Student: The target is a GTP-binding protein from Gammaproteobacteria, possibly just one domain of it: MYGARHDLTEEFPEFARTIHTLKSSNTDFSRLLYEYDGTDKKIYGIEQMMQPVSDAYIGELKKRRLALKDRLFAILRNQH

The starting nanobody, numbered sequentially along its chain, is: QVQLQESGGGLVEAGGSLRLSCLGSGLPLGKYESGWFRQAPGKEREFVASIFFFFDSTNYADSVKGRFTISRDNAKNTVYLQMSSLKPEDTAVYYCAGDDDDFKIVWGQGTQVTVSS

Computed backbone of the complex, before any changes:
Amino acid sequence: MYGARHDLTEEFPEFARTIHTLKSSNTDFSRLLYEYDGTDKKIYGIEQMMQPVSDAYIGELKKRRLALKDRLFAILRNQH
Amino acid sequence: QVQLQESGGGLVEAGGSLRLSCLGSGLPLGKYESGWFRQAPGKEREFVASIFFFFDSTNYADSVKGRFTISRDNAKNTVYLQMSSLKPEDTAVYYCAGDDDDFKIVWGQGTQVTVSS
């Protein structure tokens, strides 16, 4: 059984429509979302493929993912 | 086919400087995140520095902040690591890394940096 990705619409299901709208209408949001999805996919790939990186590096990626999620949430929250 | 090729490693005295280069073939280093890792004997490969396109952002490990500078030249598909104030603990094999379209890390072959006291 495969591990799960941390898709933003699954993290914030109440904002699913807003996320969809902002992906196409807000350049800053779109860039942050791209970085979030890329960081999440990188973490997933490292863990699944056992790439030769330190636990400290994976930890830094997880911190980056969290920081990006917080920034994305701040934008979503401001859409009321 | 995808390749990353590092150059610029060597032996340098403590306090000295080196500039590493990484040339991408078949992998546009300016499209996603690219950067540098290092691995000393018996240790895990550790993050050194990265750069990505969308924000012109750079990230550095705490151990190299203020001494190392990452940059890139997208026209040459090349990423650089300028190292200064080198210490014996910087001795390692330095690996270029870049993300492919699936965000999988593609690794170079590595270049040895040896800092003597």

Tutor: Every structure and every effect on binding here is a computer prediction, not a measurement.

Student: What happens to binding when the binder carries Phe54 to Trp in CDR2 and Phe103 to Tyr in CDR3?

Tutor: Binding probably stays level. Both positions remain aromatic, with an added hydrogen-bonding group. Neither this mutant nor the start has a reliable placement on the target, so their contacts are unknown.

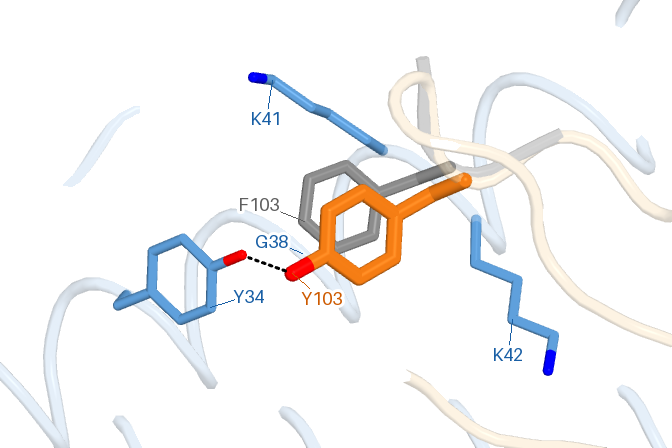
Phe103 to Tyr near target Tyr34, Gly38, Lys41 and Lys42, with the old side chain gray, the new one orange and target residues blue. The close-ups each come from a single predicted structure, whose polar contacts are dashed; the text counts only contacts that most of the models share.

Student: Describe the change in predicted affinity from Phe103 to His alone.

Tutor: Predicted affinity holds about steady. The ring becomes smaller and more polar, and the binder's placement remains uncertain.

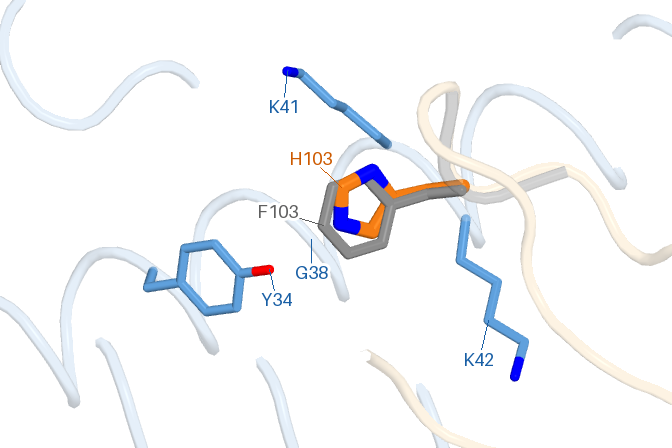
Phe103 to His, with target Tyr34, Gly38, Lys41 and Lys42.

Student: Is it true that Phe52 to Leu and Phe54 to Ile in CDR2, with Ile105 to Pro in CDR3, would leave binding unaffected?

Tutor: No, binding is expected to drop. Losing aromatic surface could matter, as could proline's constraint on the backbone, but there are no trustworthy contacts to decide between them.

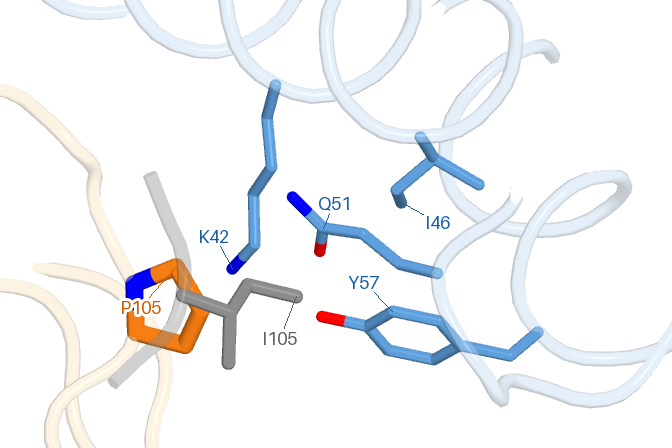
Ile105 to Pro, with target Lys42, Ile46, Gln51 and Tyr57.

Student: What happens with Asp99 to Glu and Ile105 to Ala, both in CDR3?

Tutor: Binding probably deteriorates. Glutamate holds the same charge farther out, while alanine removes most of a hydrophobic side chain. Either could be responsible.

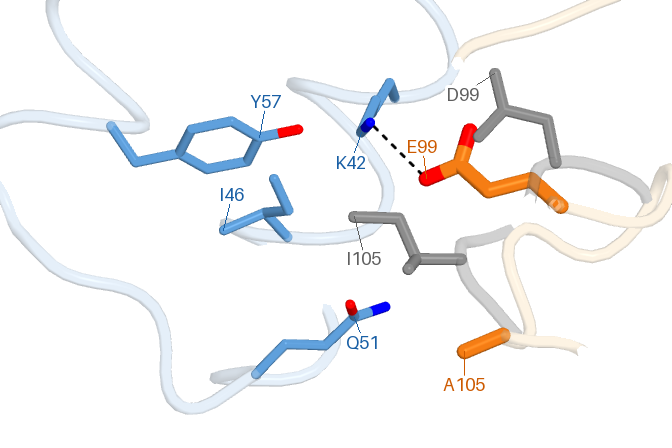
Ile105 to Ala and Asp99 to Glu, with target Lys42, Ile46, Gln51 and Tyr57.

Student: How does predicted affinity respond to Phe54 to Leu with Phe103 to Tyr?

Tutor: It hardly moves. With Tyr103 present, leucine and tryptophan at binder position 54 fare much alike, and neither settles the pose.

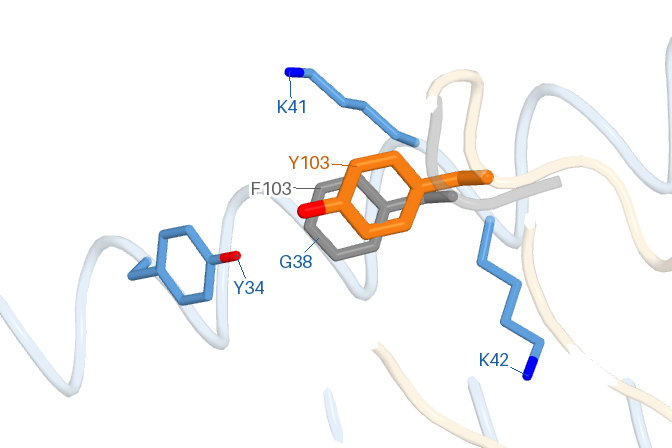
Phe103 to Tyr, with target Tyr34, Gly38, Lys41 and Lys42.

Student: Would Phe55 to Met, in CDR2, leave binding unaffected?

Tutor: Yes, essentially, by prediction. A flexible hydrophobic chain replaces the ring, and where the binder sits is still unclear.

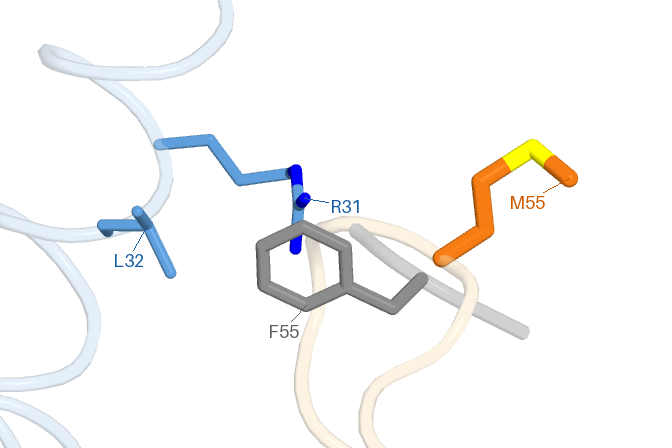
Phe55 to Met, with target Arg31 and Leu32.

Student: What happens when the binder carries Glu33 to Trp in CDR1, Phe54 to Tyr and Phe103 to Tyr?

Tutor: Binding probably weakens. Tyr103 appears in earlier mutants that hold level, so suspicion falls on the other edits, especially trading an acid for a bulky ring. No dependable pose backs that inference.

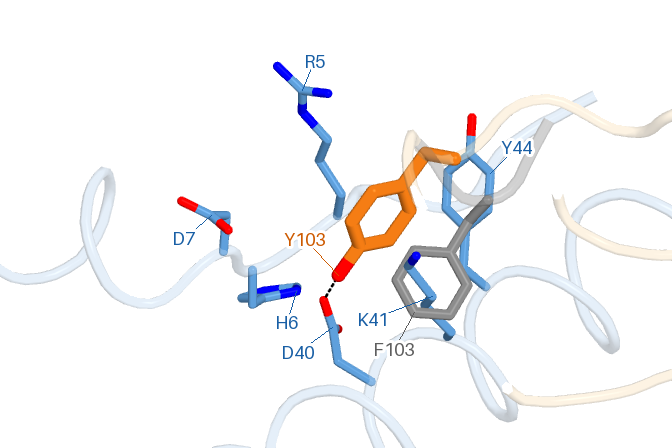
Phe103 to Tyr, with the old binder laid onto the new pose, near target Asp40, Lys41 and Tyr44.

Student: Describe the predicted effect of Phe54 to Ile and Ser57 to Thr in CDR2, with Phe103 to Trp.

Tutor: Predicted affinity stays about the same. CDR2 gains branched side chains and CDR3 a larger ring, but the placement stays unresolved.

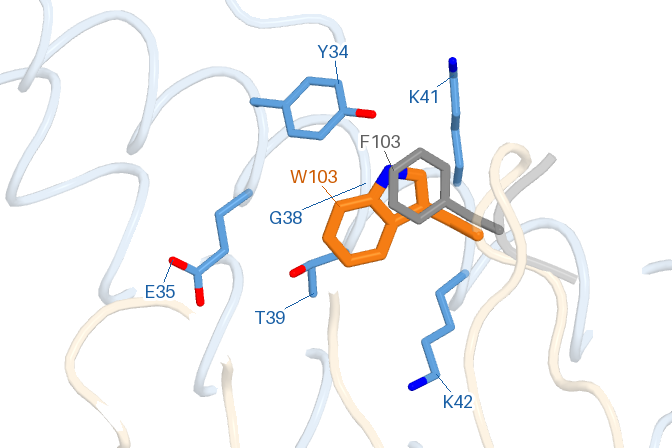
Phe103 to Trp, with target Tyr34, Glu35, Gly38 and Lys42.

Student: Is binding unaffected by Ser50 to Gly in CDR2 with Phe103 to Leu?

Tutor: No, it is predicted to drop. Glycine may loosen the base of CDR2, and leucine lacks a flat aromatic face, though no credible contacts support either explanation.

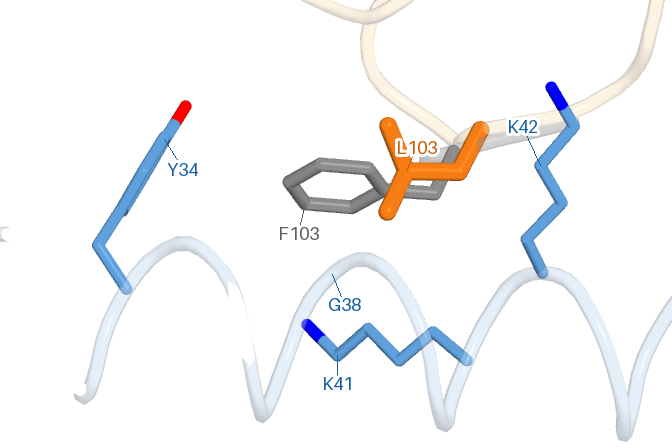
Phe103 to Leu, with target Tyr34, Gly38, Lys41 and Lys42.

Student: What happens with Tyr32 to Phe in CDR1, Ser50 to Asp and Asp99 to Glu?

Tutor: Binding probably deteriorates. The binder loses a hydroxyl, gains a charge and lengthens an acid. Both Ser50 and Asp99 have been changed in other weaker mutants, but never alone, and the pose is again uncertain.

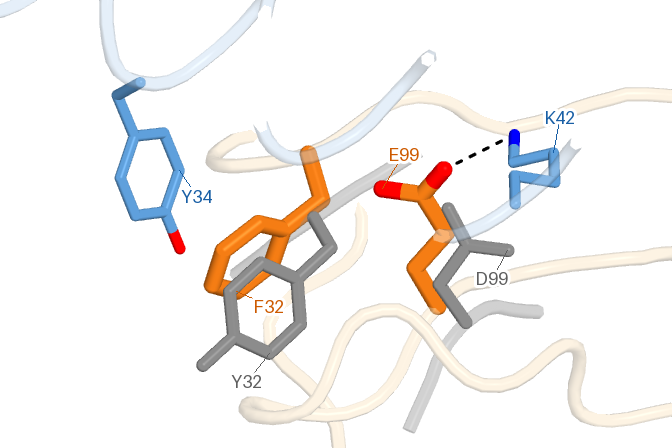
Asp99 to Glu and Tyr32 to Phe, with target Tyr34 and Lys42.

Student: Describe the change in predicted affinity from Phe54 to Trp, Asp99 to Trp and Phe103 to Met.

Tutor: Predicted affinity falls. Trp54 appears in a mutant that holds level, so losing the acid at 99 or the ring at 103 seems likelier to matter. Without a reliable pose, the start remains the best design so far.

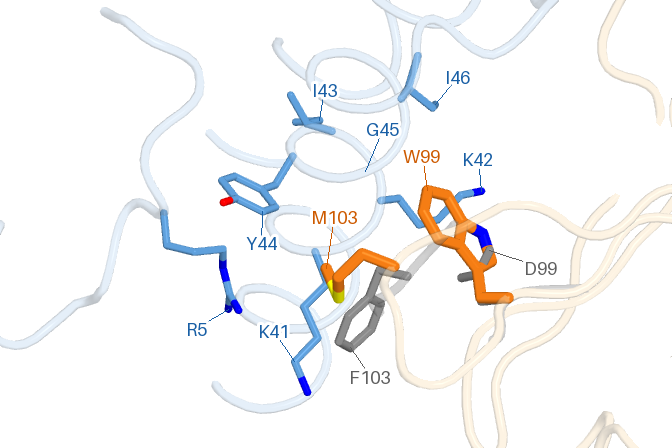
Phe103 to Met and Asp99 to Trp, with the old binder laid onto the new pose, near target Lys41, Lys42 and Tyr44.

Student: Is it true that Asp101 to Glu and Lys104 to Gln, both in CDR3, would leave binding unaffected?

Tutor: No, binding is predicted to rise, and the binder now has a credible pose. Its Gln104 hydrogen-bonds to the backbone of target Lys41 and rests against target Met49, while Glu101 makes no lasting contact. A neutral amide plausibly suits a helix bearing Lys41 and Lys42 better than another positive charge does, although neither edit is tested alone. Both carry forward.

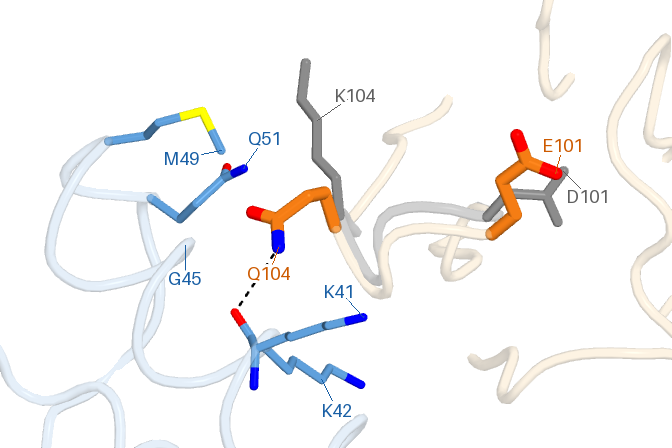
Lys104 to Gln and Asp101 to Glu, with target Lys41, Lys42, Gly45 and Met49.

Student: What happens when the best design so far takes Tyr32 to Asn?

Tutor: Binding probably improves. The binder's tyrosine only grazes target Tyr34, whereas asparagine hydrogen-bonds to it. The shorter side chain seems to place a polar group where that residue can use it. A backbone hydrogen bond between framework Arg45 and target Ser54 disappears, yet the mutant comes out ahead, and Asn32 is kept.

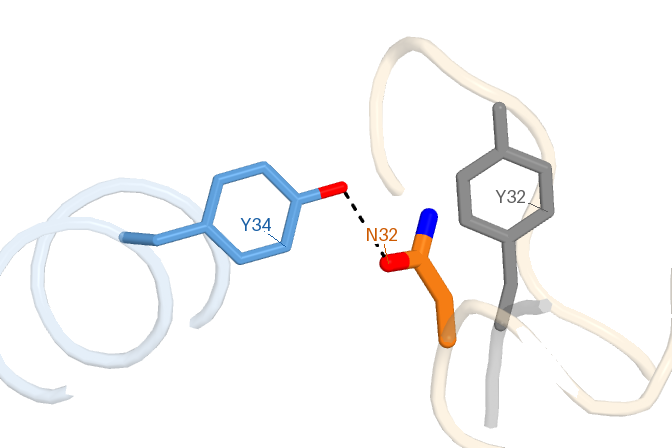
Tyr32 to Asn, with target Tyr34.

Student: How does predicted affinity change with Asp102 to Ala, in CDR3?

Tutor: It holds about steady. Aspartate and alanine each just brush target Lys41, so in this design the charge apparently contributes little. The best design so far keeps Asp102.

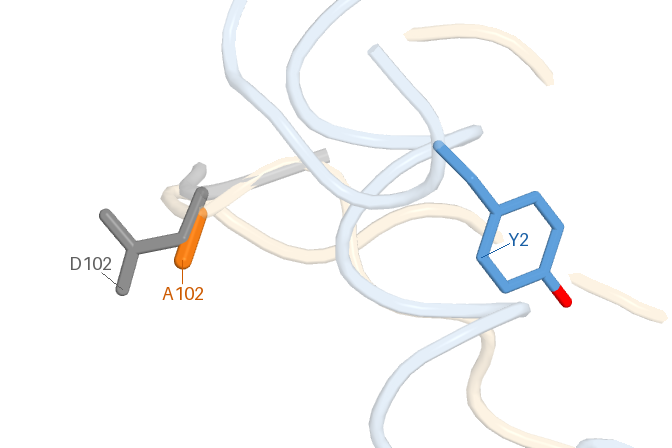
Asp102 to Ala, with target Tyr2.

Student: Would Phe53 to Gly and Asp56 to Gly in CDR2, with Phe103 to Trp, leave binding unaffected?

Tutor: No, binding is expected to rise. The binder's Phe103 lies against target Tyr34, Gly38 and Lys41; tryptophan covers Tyr34, Glu35, Gly38 and Lys42. Target Gly38 has no side chain, which may leave room for a broad ring against the helix. Binder Phe53 and Asp56 have no stable contacts to lose, and of the glycines only Gly53 reaches the target, lightly, at Glu35.

Elsewhere, binder Asn32 now packs against target Tyr34, Glu33 hydrogen-bonds to target Tyr57, and Phe52 meets target Arg64, while Phe54 leaves Tyr34. The glycines may let CDR2 resettle. Trp103 cannot take sole credit, particularly as its earlier mutant holds level. All these edits carry forward.

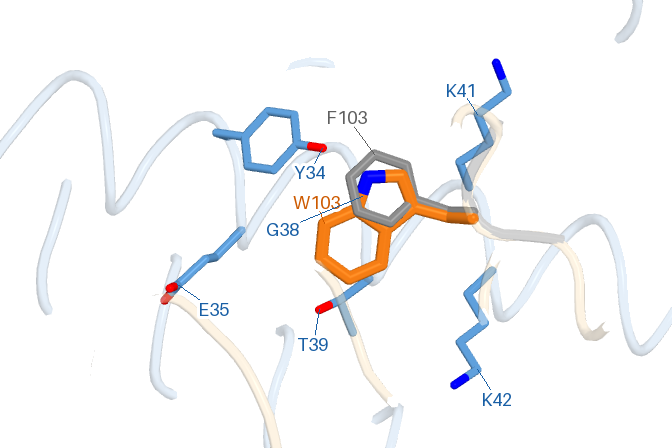
Phe103 to Trp, with target Tyr34, Glu35, Gly38 and Lys42.

Student: What happens with Glu33 to Pro and Asp102 to Glu?

Tutor: Binding probably deteriorates sharply. In the best design so far, Glu33 forms salt bridges with target Lys42 and Arg64 and a hydrogen bond with target Tyr57. Proline can make none of these and merely skims Lys42. Binder Asp102 now has a salt bridge with target Lys41, which the longer glutamate fails to keep, and Gln104 loses its contact with target Met49. Dismantling the Glu33 network is the likeliest main cost, though the edits are not separated.

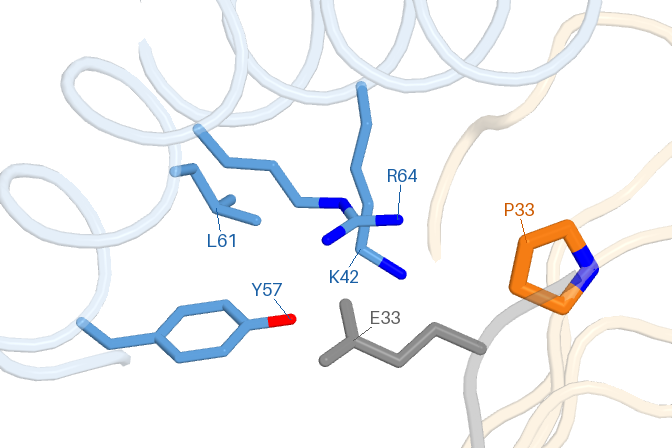
Glu33 to Pro, with target Lys42, Tyr57, Leu61 and Arg64.

Student: Describe the change in predicted affinity from Gly53 to Ser with Asp102 to Val.

Tutor: Predicted affinity falls. Uncharged valine gives up the salt bridge with target Lys41, and serine loses glycine's light touch on target Glu35. Binder Asn32 also stops packing against target Tyr34, and the hydrogen bonds from Glu33 to target Tyr57 and from Phe54 to target Glu35 disappear. Alanine at 102 is tolerated before the salt bridge forms, so the cost may come from breaking that newer bond, from restricting CDR2, or both.

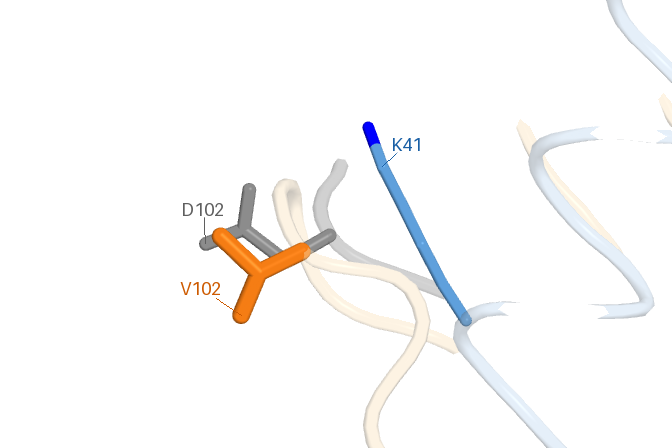
Asp102 to Val, with target Lys41.

Student: Which design is best overall?

Tutor: The one carrying Tyr32 to Asn, Phe53 to Gly, Asp56 to Gly, Asp101 to Glu, Phe103 to Trp and Lys104 to Gln. It is predicted to bind far better than the start, with moderate confidence in its interface: QVQLQESGGGLVEAGGSLRLSCLGSGLPLGKNESGWFRQAPGKEREFVASIFGFFGSTNYADSVKGRFTISRDNAKNTVYLQMSSLKPEDTAVYYCAGDDEDWQIVWGQGTQVTVSS

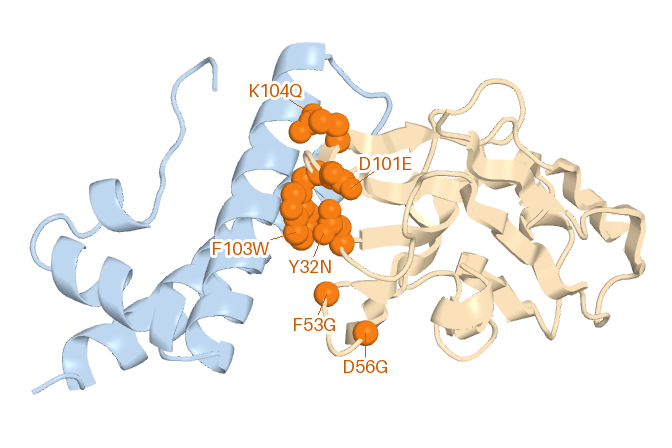
The whole final complex, with the target pale blue, the binder pale orange and side chains that differ from the start as orange spheres.

Student: What does this target want from a binder?

Tutor: The predictions favor acids facing its basic residues: binder Glu33 for target Lys42 and Arg64, Asp99 for Lys42, and Asp102 for Lys41. They favor a broad aromatic at binder position 103 over target Gly38, and neutral amides at 32 and 104, bonding to target Tyr34 and the Lys41 backbone respectively.

Hydrophobic side chains supply much of the remaining modelled contact. In CDR2, Phe52 meets target Glu35 and Arg64, and Phe54 and Phe55 meet target Arg31, with glycines at 53 and 56 perhaps helping the loop fit. Binder Ile105 lies against target Lys42 and Ile46. Framework Phe37, Arg45, Phe47 and Trp107 together cover the target's Gln51 to Val53 loop and nearby Tyr57.

The predictions argue against replacing Glu33, Asp99, Ser50 or Ile105, losing the ring at 103, returning lysine to 104, or disturbing Gly53 and Asp102 once the pose has settled. Those warnings all rest on combined edits, so each is an inference about the individual position.